Target, an ArsR/SmtB family transcription factor from Micrococcales: MTEKTVQAAPTINEDTNAPALDALTAIHESIPSASTVSHMADVFSLLGDPGRIRILTALLNGPLKVRDIAAVTHQSQSSASHSLRLLRAHHVVSATKKGRESFYELEDQHVRSLLELTLAHVNHEGHTH

Starting binder, a 63-residue minibinder: SHELISELITGLAFVTAMYLATEFELYKAGASKEERDEGTRGFSERATAYEEAIREELAKLNS

Predicted structure:
């Protein structure tokens, strides 16, 4: 019968720079549930697309119809329409029908603020080249 | 400072993601608008606080 190695896996407490086991347990318990983490990742993936950022930035200026969104973002109408459907499904934008056309606008106040403030920050720093 | 503004924007981004994820889950569960507003109020208040702090720091850079 073979015993475990006498140097048994070192505990975290044996490394002067490693957190204690209790500290690692607390860190683990601070991580959101798998469902919450997955939903957060979905939101970041939704907003982390350059084409969708261009659409959202255009909508900071007010409601626009799909054709105008496609034109100003240099996307096909089918691509812009697809992106707008995803954004609408997650309540980031809303659509209002006027006759045969749909006008899209930003629905969520915090997404609007995030976009505005990030743009203000990067534009303020953009003078460095 | 620009570093502080970037940190605050990161905080706003995470709280906004929590707000949207929670609102969407409540919506899918059939919660009313009022129930969704109540269930997300904490995240919304934290997001607003980040927004105000960022605006204040940006104003300092322009002074």
């Amino acid at each position: 019968m073979t015993e475990k190695t006498v140097q048994a896996a070192p505990t975290i407490n044996e490394d002067t720079n490693a957190p204690a086991l209790d500290a690692l347990t607390a860190i683990h318990e601070s991580i959101p549930s798998a469902s919450t983490v997955s939903h957060m990742a979905d939101v970041f993936s939704l907003l982390g697309d350059p084409g969708r950022i261009r659409i959202l930035t255009a909508l900071l200026n007010g409601p626009l119809k799909v054709r105008d969104i496609a034109a100003v973002t240099h996307q096909s109408q089918s691509s812009a329409s697809h992106s707008l459907r995803l954004l609408r499904a997650h309540h980031v934008v809303s659509a209002t029908k006027k006759g045969r056309e749909s006008f899209y606008e930003l629905e969520d106040q915090h997404v609007r603020s995030l976009l505005e403030l990030t743009l203000a920050h990067v534009n303020h720093e953009g003078h460095t080249h | 400072s620009h570093e502080l503004i970037s940190e605050l924007i990161t905080g706003l981004a995470f709280v906004t993601a929590m707000y949207l994820a929670t609102e969407f889950e409540l919506y899918k569960a059939g919660a009313s608008k009022e129930e969704r507003d109540e269930g997300t109020r904490g995240f919304s208040e934290r997001a607003t606080a980040y927004e105000e702090a960022i605006r204040e720091e940006l104003a300092k850079l322009n002074s």

All structures and effects on binding described here come from computation, not experiment.

## Mutant 1: E23→R + E25→Q

Built from the starting binder, E23→R + E25→Q is predicted to bind neither more nor less strongly. In the binder's first helix, R23 gives up a hydrogen bond to target H91, and Q25 stays against target H39 but loses those to S35 and H39. A new bond from binder N62 to target H124 may compensate. The parent sequence stands.

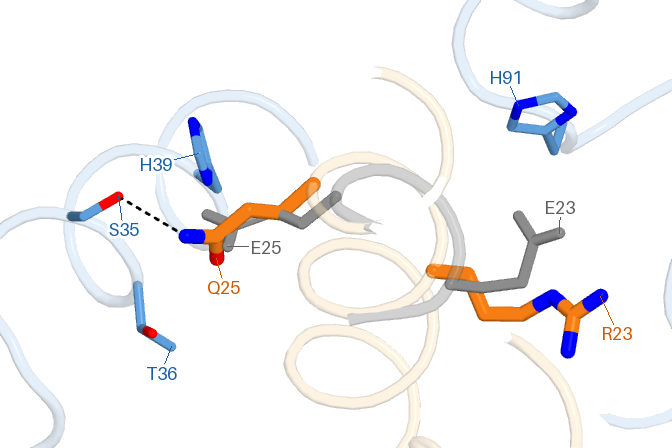
E25→Q and E23→R with target S35, T36, H39 and H91; old side chains are gray, new ones orange and target residues blue. The close-ups each come from a single predicted structure, whose polar contacts are dashed; some don't hold up in repeat predictions, and the text doesn't count them.

## Mutant 2: E23→Y + A47→D

E23→Y + A47→D is expected to weaken binding. Y23 rests against target H91 without glutamate's hydrogen bond, while D47, in the second helix, adds one to target H110. Confining a carboxylate where alanine sat may cost more than that bond returns, though either edit could be responsible. Both are dropped.

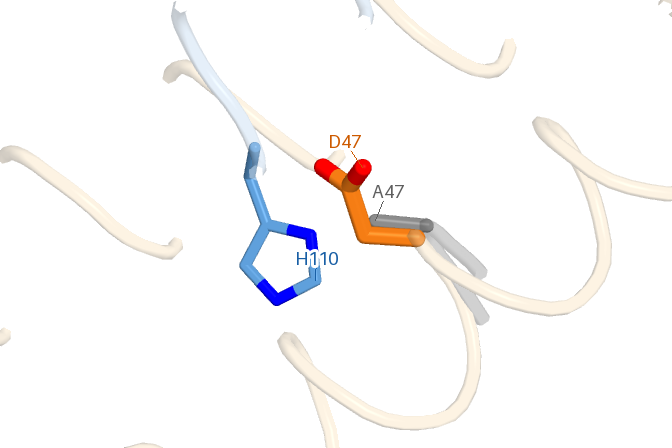
A47→D with target H110.

## Mutant 3: S6→G + L12→T + E51→K

For S6→G + L12→T + E51→K, the computed verdict is strongly destabilizing for binding. The mutant cannot be placed reliably, so its contacts are unknown. In the parent sequence, which stays, S6 hydrogen-bonds to target H121, L12 covers target L114, and E51 hydrogen-bonds to target H110. Losing a hydroxyl, shrinking a hydrophobic group and reversing a charge could each hurt.

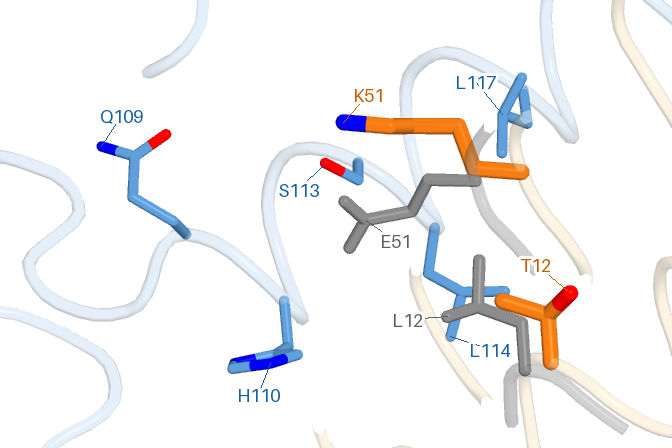
E51→K and L12→T with target Q109, H110, S113, L114 and L117.

## Mutant 4: I9→L + E25→D + L58→W

I9→L + E25→D + L58→W seems to diminish predicted affinity. L9 reaches beyond target H121 to L117 and T118, and W58 adds target A120. The shorter D25 keeps its hydrogen bond to target H39 but loses S35. Broader contact brings no benefit here, perhaps because tryptophan crowds the site. None is kept.

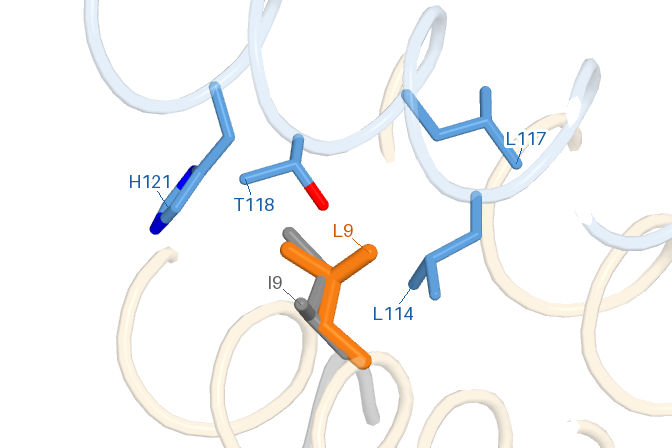
I9→L with target L114, L117, T118 and H121.

## Mutant 5: L12→W + S44→Q + R55→I

With L12→W + S44→Q + R55→I, the binder's modelled hold is much weaker, and no trustworthy complex emerges. Larger side chains replace L12, beside target L114, and S44, hydrogen-bonded to target H110; R55 only grazes target S113 and L117 in the parent sequence. Crowding is plausible but unconfirmed, and the mutant is discarded.

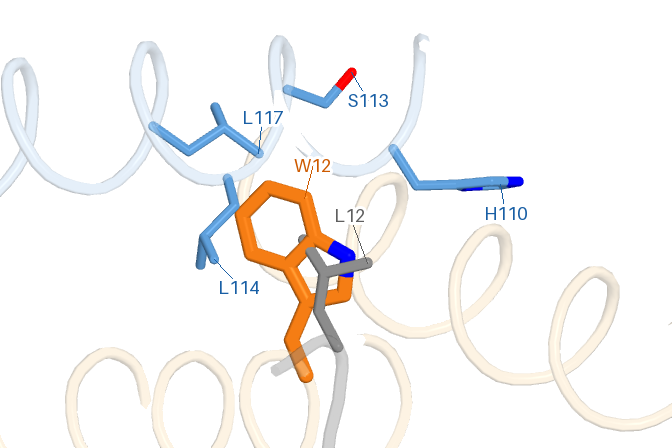
L12→W with target H110, S113, L114 and L117.

## Mutant 6: F24→N + I54→T

Built from the same parent sequence, F24→N + I54→T is about equal in predicted strength. Binder position 24 loses its ring contact with target H90 and only brushes A89 and H91, while T54 still meets target L117. Neither large hydrophobic side chain looks essential. The parent sequence is unchanged.

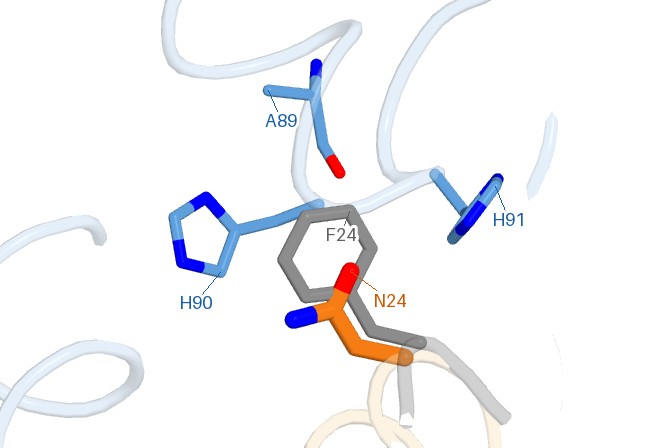
F24→N with target A89, H90 and H91.

## Mutant 7: E23→R + F24→N

E23→R + F24→N is expected to improve binding. N24 moves from target H90 to the loop residue H91, while R23 has no persistent partner. A small polar group may suit this loop, but the contacts do not explain the gain, and each edit has already appeared in a neutral mutant. This becomes the parent sequence.

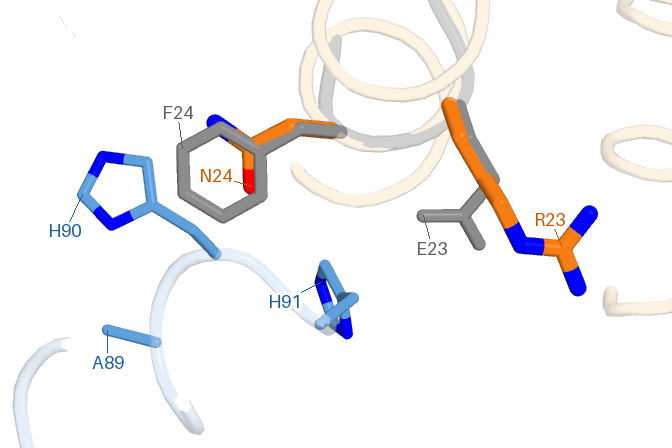
F24→N and E23→R with target A89, H90 and H91.

## Mutant 8: T16→V + E25→K + E51→Q

The computed verdict on T16→V + E25→K + E51→Q is destabilizing for binding. V16 trades target V111 for L114, and Q51 preserves glutamate's contacts, including the hydrogen bond to target H110. K25 loses the bonds to target S35 and H39. Lysine may suit that histidine poorly, or the charge at binder position 51 may matter. The edits are set aside.

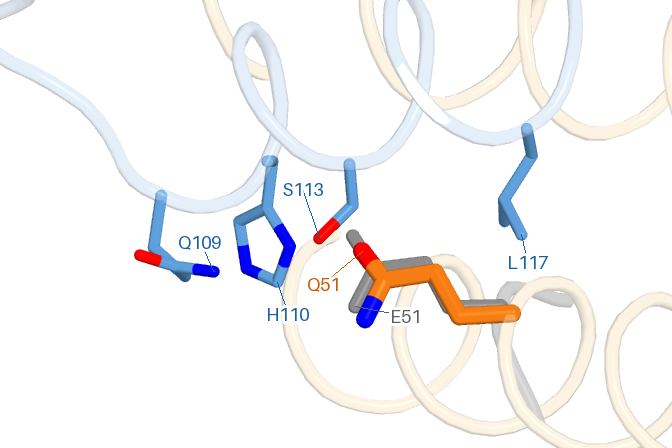
E51→Q with target Q109, H110, S113 and L117.

## Mutant 9: L12→V + L58→P

L12→V + L58→P seems to diminish predicted affinity sharply, leaving no dependable binding geometry. Valine shortens the binder's reach toward target L114. Proline, replacing a leucine against target H121, lacks a backbone amide hydrogen and may disrupt the second helix. Neither is retained.

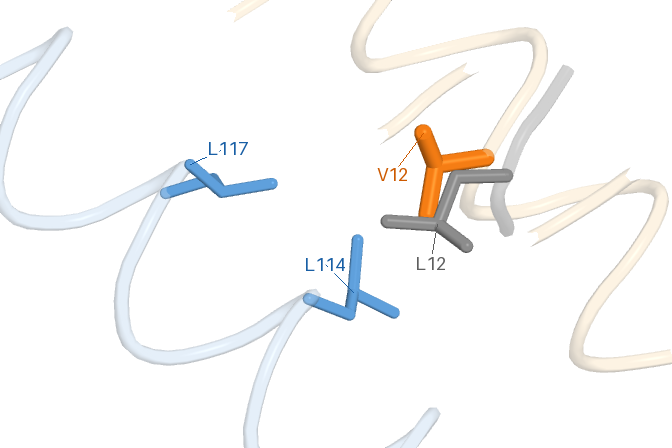
L12→V with target L114 and L117.

## Mutant 10: I5→G + F14→I + S44→H

In I5→G + F14→I + S44→H, the modelled hold is essentially unchanged. G5 nearly loses target H121, and I14 leaves target M40 and only skims F44. H44 keeps the hydrogen bond to target H110, so a larger residue can fit here. New contacts from binder I9 and R55 to target L117 may offset the losses. The parent sequence stays.

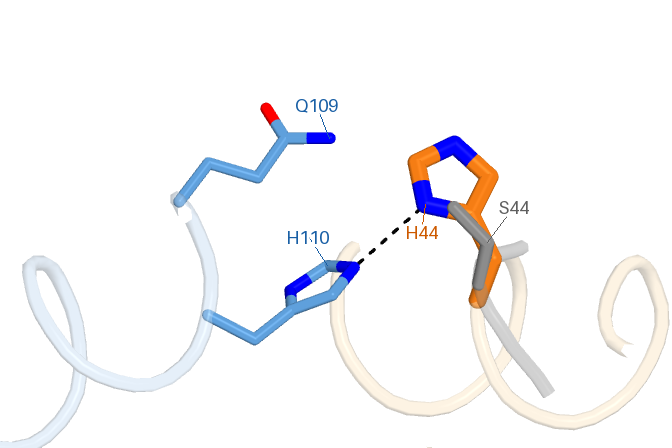
S44→H with target Q109 and H110.

## Mutant 11: H2→K + A13→M + Y27→R

Made from that parent sequence, H2→K + A13→M + Y27→R is predicted to be neither stronger nor weaker. K2 loses histidine's hydrogen bond to target E125, while R27 gains one to target H91. M13 meets target F44 and L114 as alanine does, suggesting spare room. The changes may cancel, and none is adopted.

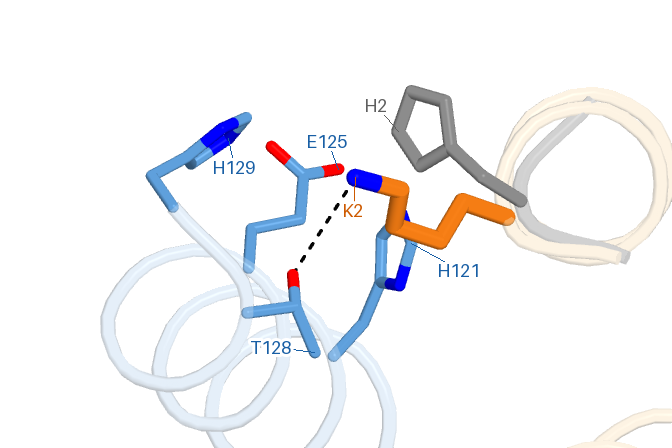
H2→K with target H121, E125, T128 and H129.

## Mutant 12: A17→G + Y19→L

A17→G + Y19→L is expected to weaken binding. G17 lacks the methyl group that meets target V43 and F44, and glycine tends to loosen helices. L19 cannot hydrogen-bond to target D108 as tyrosine does, and makes little contact with H110. Either loss could explain the decline, and both edits are dropped.

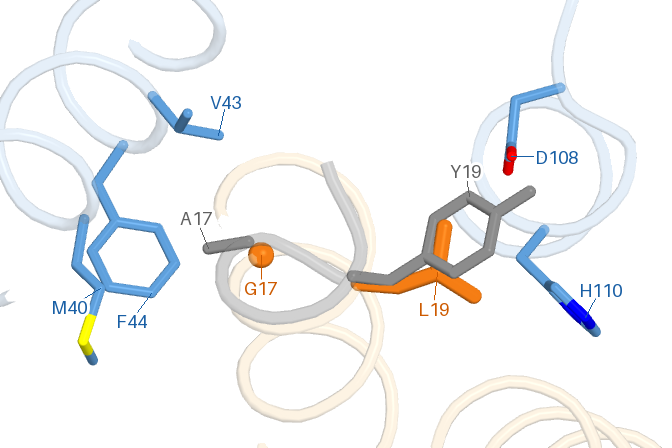
A17→G and Y19→L with target M40, V43, F44, D108 and H110.

## Mutant 13: A21→V + E25→Q

For A21→V + E25→Q, the computed verdict is stabilizing for binding. V21 extends alanine's contact with target H39 to M40 and V43, while Q25 hydrogen-bonds to H39 but no longer to S35. Better coverage of the hydrophobic patch is a plausible cause, although valine is not tested alone. Both edits enter the parent sequence.

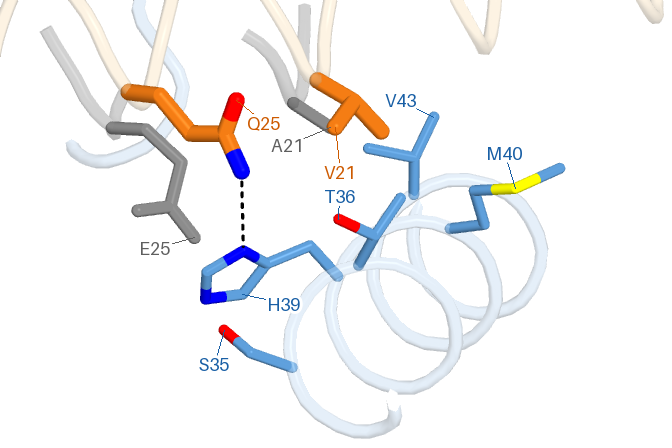
A21→V and E25→Q with target S35, T36, H39, M40 and V43.

## Mutant 14: E51→L + L61→H

E51→L + L61→H seems to diminish predicted affinity greatly, and the binder's placement becomes uncertain. Leucine cannot reproduce E51's hydrogen bond to target H110, and histidine makes the group beside target H124 more polar. Every mutant altering binder E51 has fared worse, though always with other edits. The parent sequence stands.

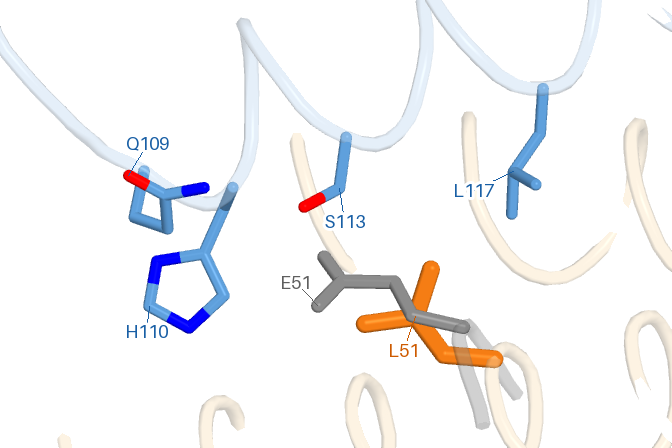
E51→L with target Q109, H110, S113 and L117.

## Mutant 15: F14→W + A17→D + I54→L

With F14→W + A17→D + I54→L, the modelled hold is far weaker. W14 adds target M40 to its F44 contact, and L54 stays against target L117. D17 puts a carboxylate among target M40, V43 and F44, where shedding water is probably costly. Binder S6 also loses its hydrogen bond to target H121. None is carried forward.

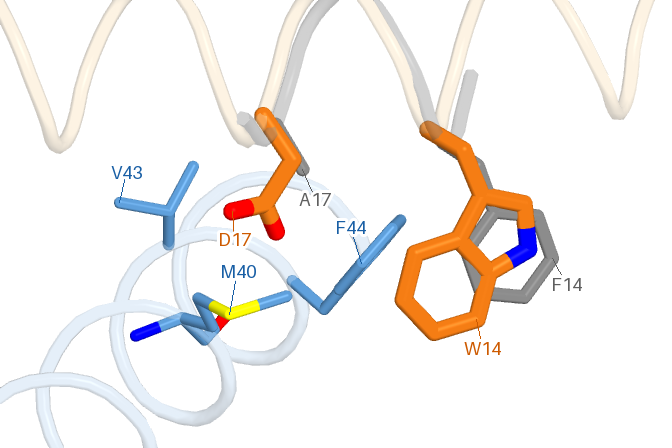
A17→D and F14→W with target M40, V43 and F44.

## Mutant 16: T16→V + L20→I + I54→T

Built from mutant 13, T16→V + L20→I + I54→T is the stronger predicted binder. V16 replaces a hydroxyl with a methyl and adds target L114 to its H110 contact. I20 retains target V43 and V111, and T54 retains L117, while binder Q25 loses its bond to target H39. A better hydrophobic fit may explain the gain, though V16 also appears in the weaker mutant 8. All three edits are kept.

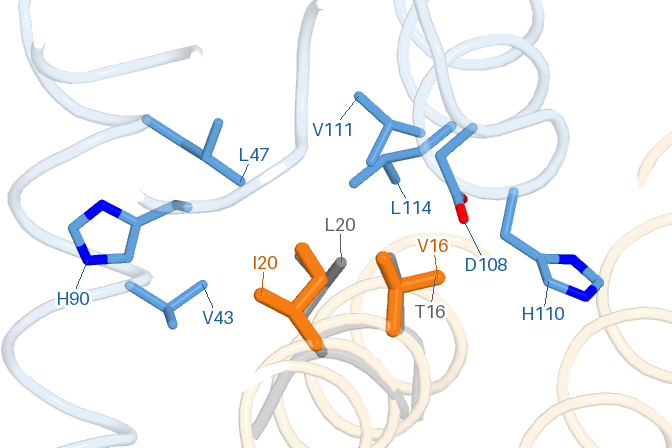
L20→I and T16→V with target V43, L47, H90, D108, H110, V111 and L114.

## What the predictions favor

Mutant 16 is the best design overall, with a confidently modelled interface and far better predicted binding than the start. It carries T16→V + L20→I + A21→V + E23→R + F24→N + E25→Q + I54→T.

Final sequence: SHELISELITGLAFVVAMYIVTRNQLYKAGASKEERDEGTRGFSERATAYEEATREELAKLNS

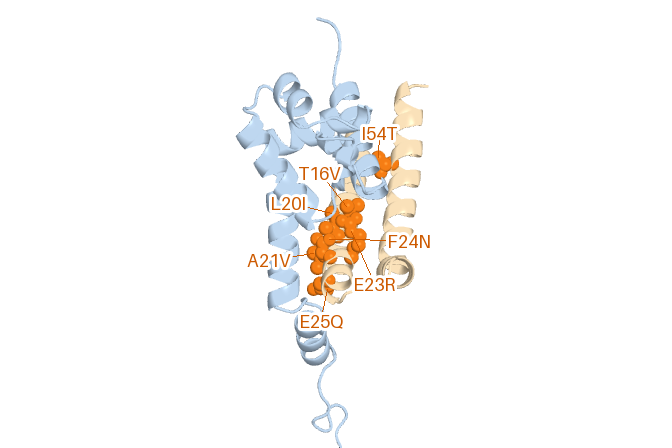
The whole final complex, with the target pale blue, the binder pale orange and side chains that differ from the start as orange spheres.

The predictions favor a nonpolar first-helix face against target M40, V43, F44, V111 and L114: leucine at binder position 12, alanine at 17, and compact branched residues at 16, 20 and 21. Binder L58 and L61 continue the interface at target H121 and H124.

Around that core, they favor polar partners. Binder E51 and S44 hydrogen-bond to target H110, S6 to H121, and Y19 to D108, with which R23 forms a salt bridge in the final model. Binder positions 5, 13, 24 and 54 appear more tolerant.

The changes to avoid are charge or glycine at binder position 17, proline in the second helix, and replacement of L12, Y19 or E51. These cautions are inferences from combined edits, and additional contacts alone do not ensure better predicted binding.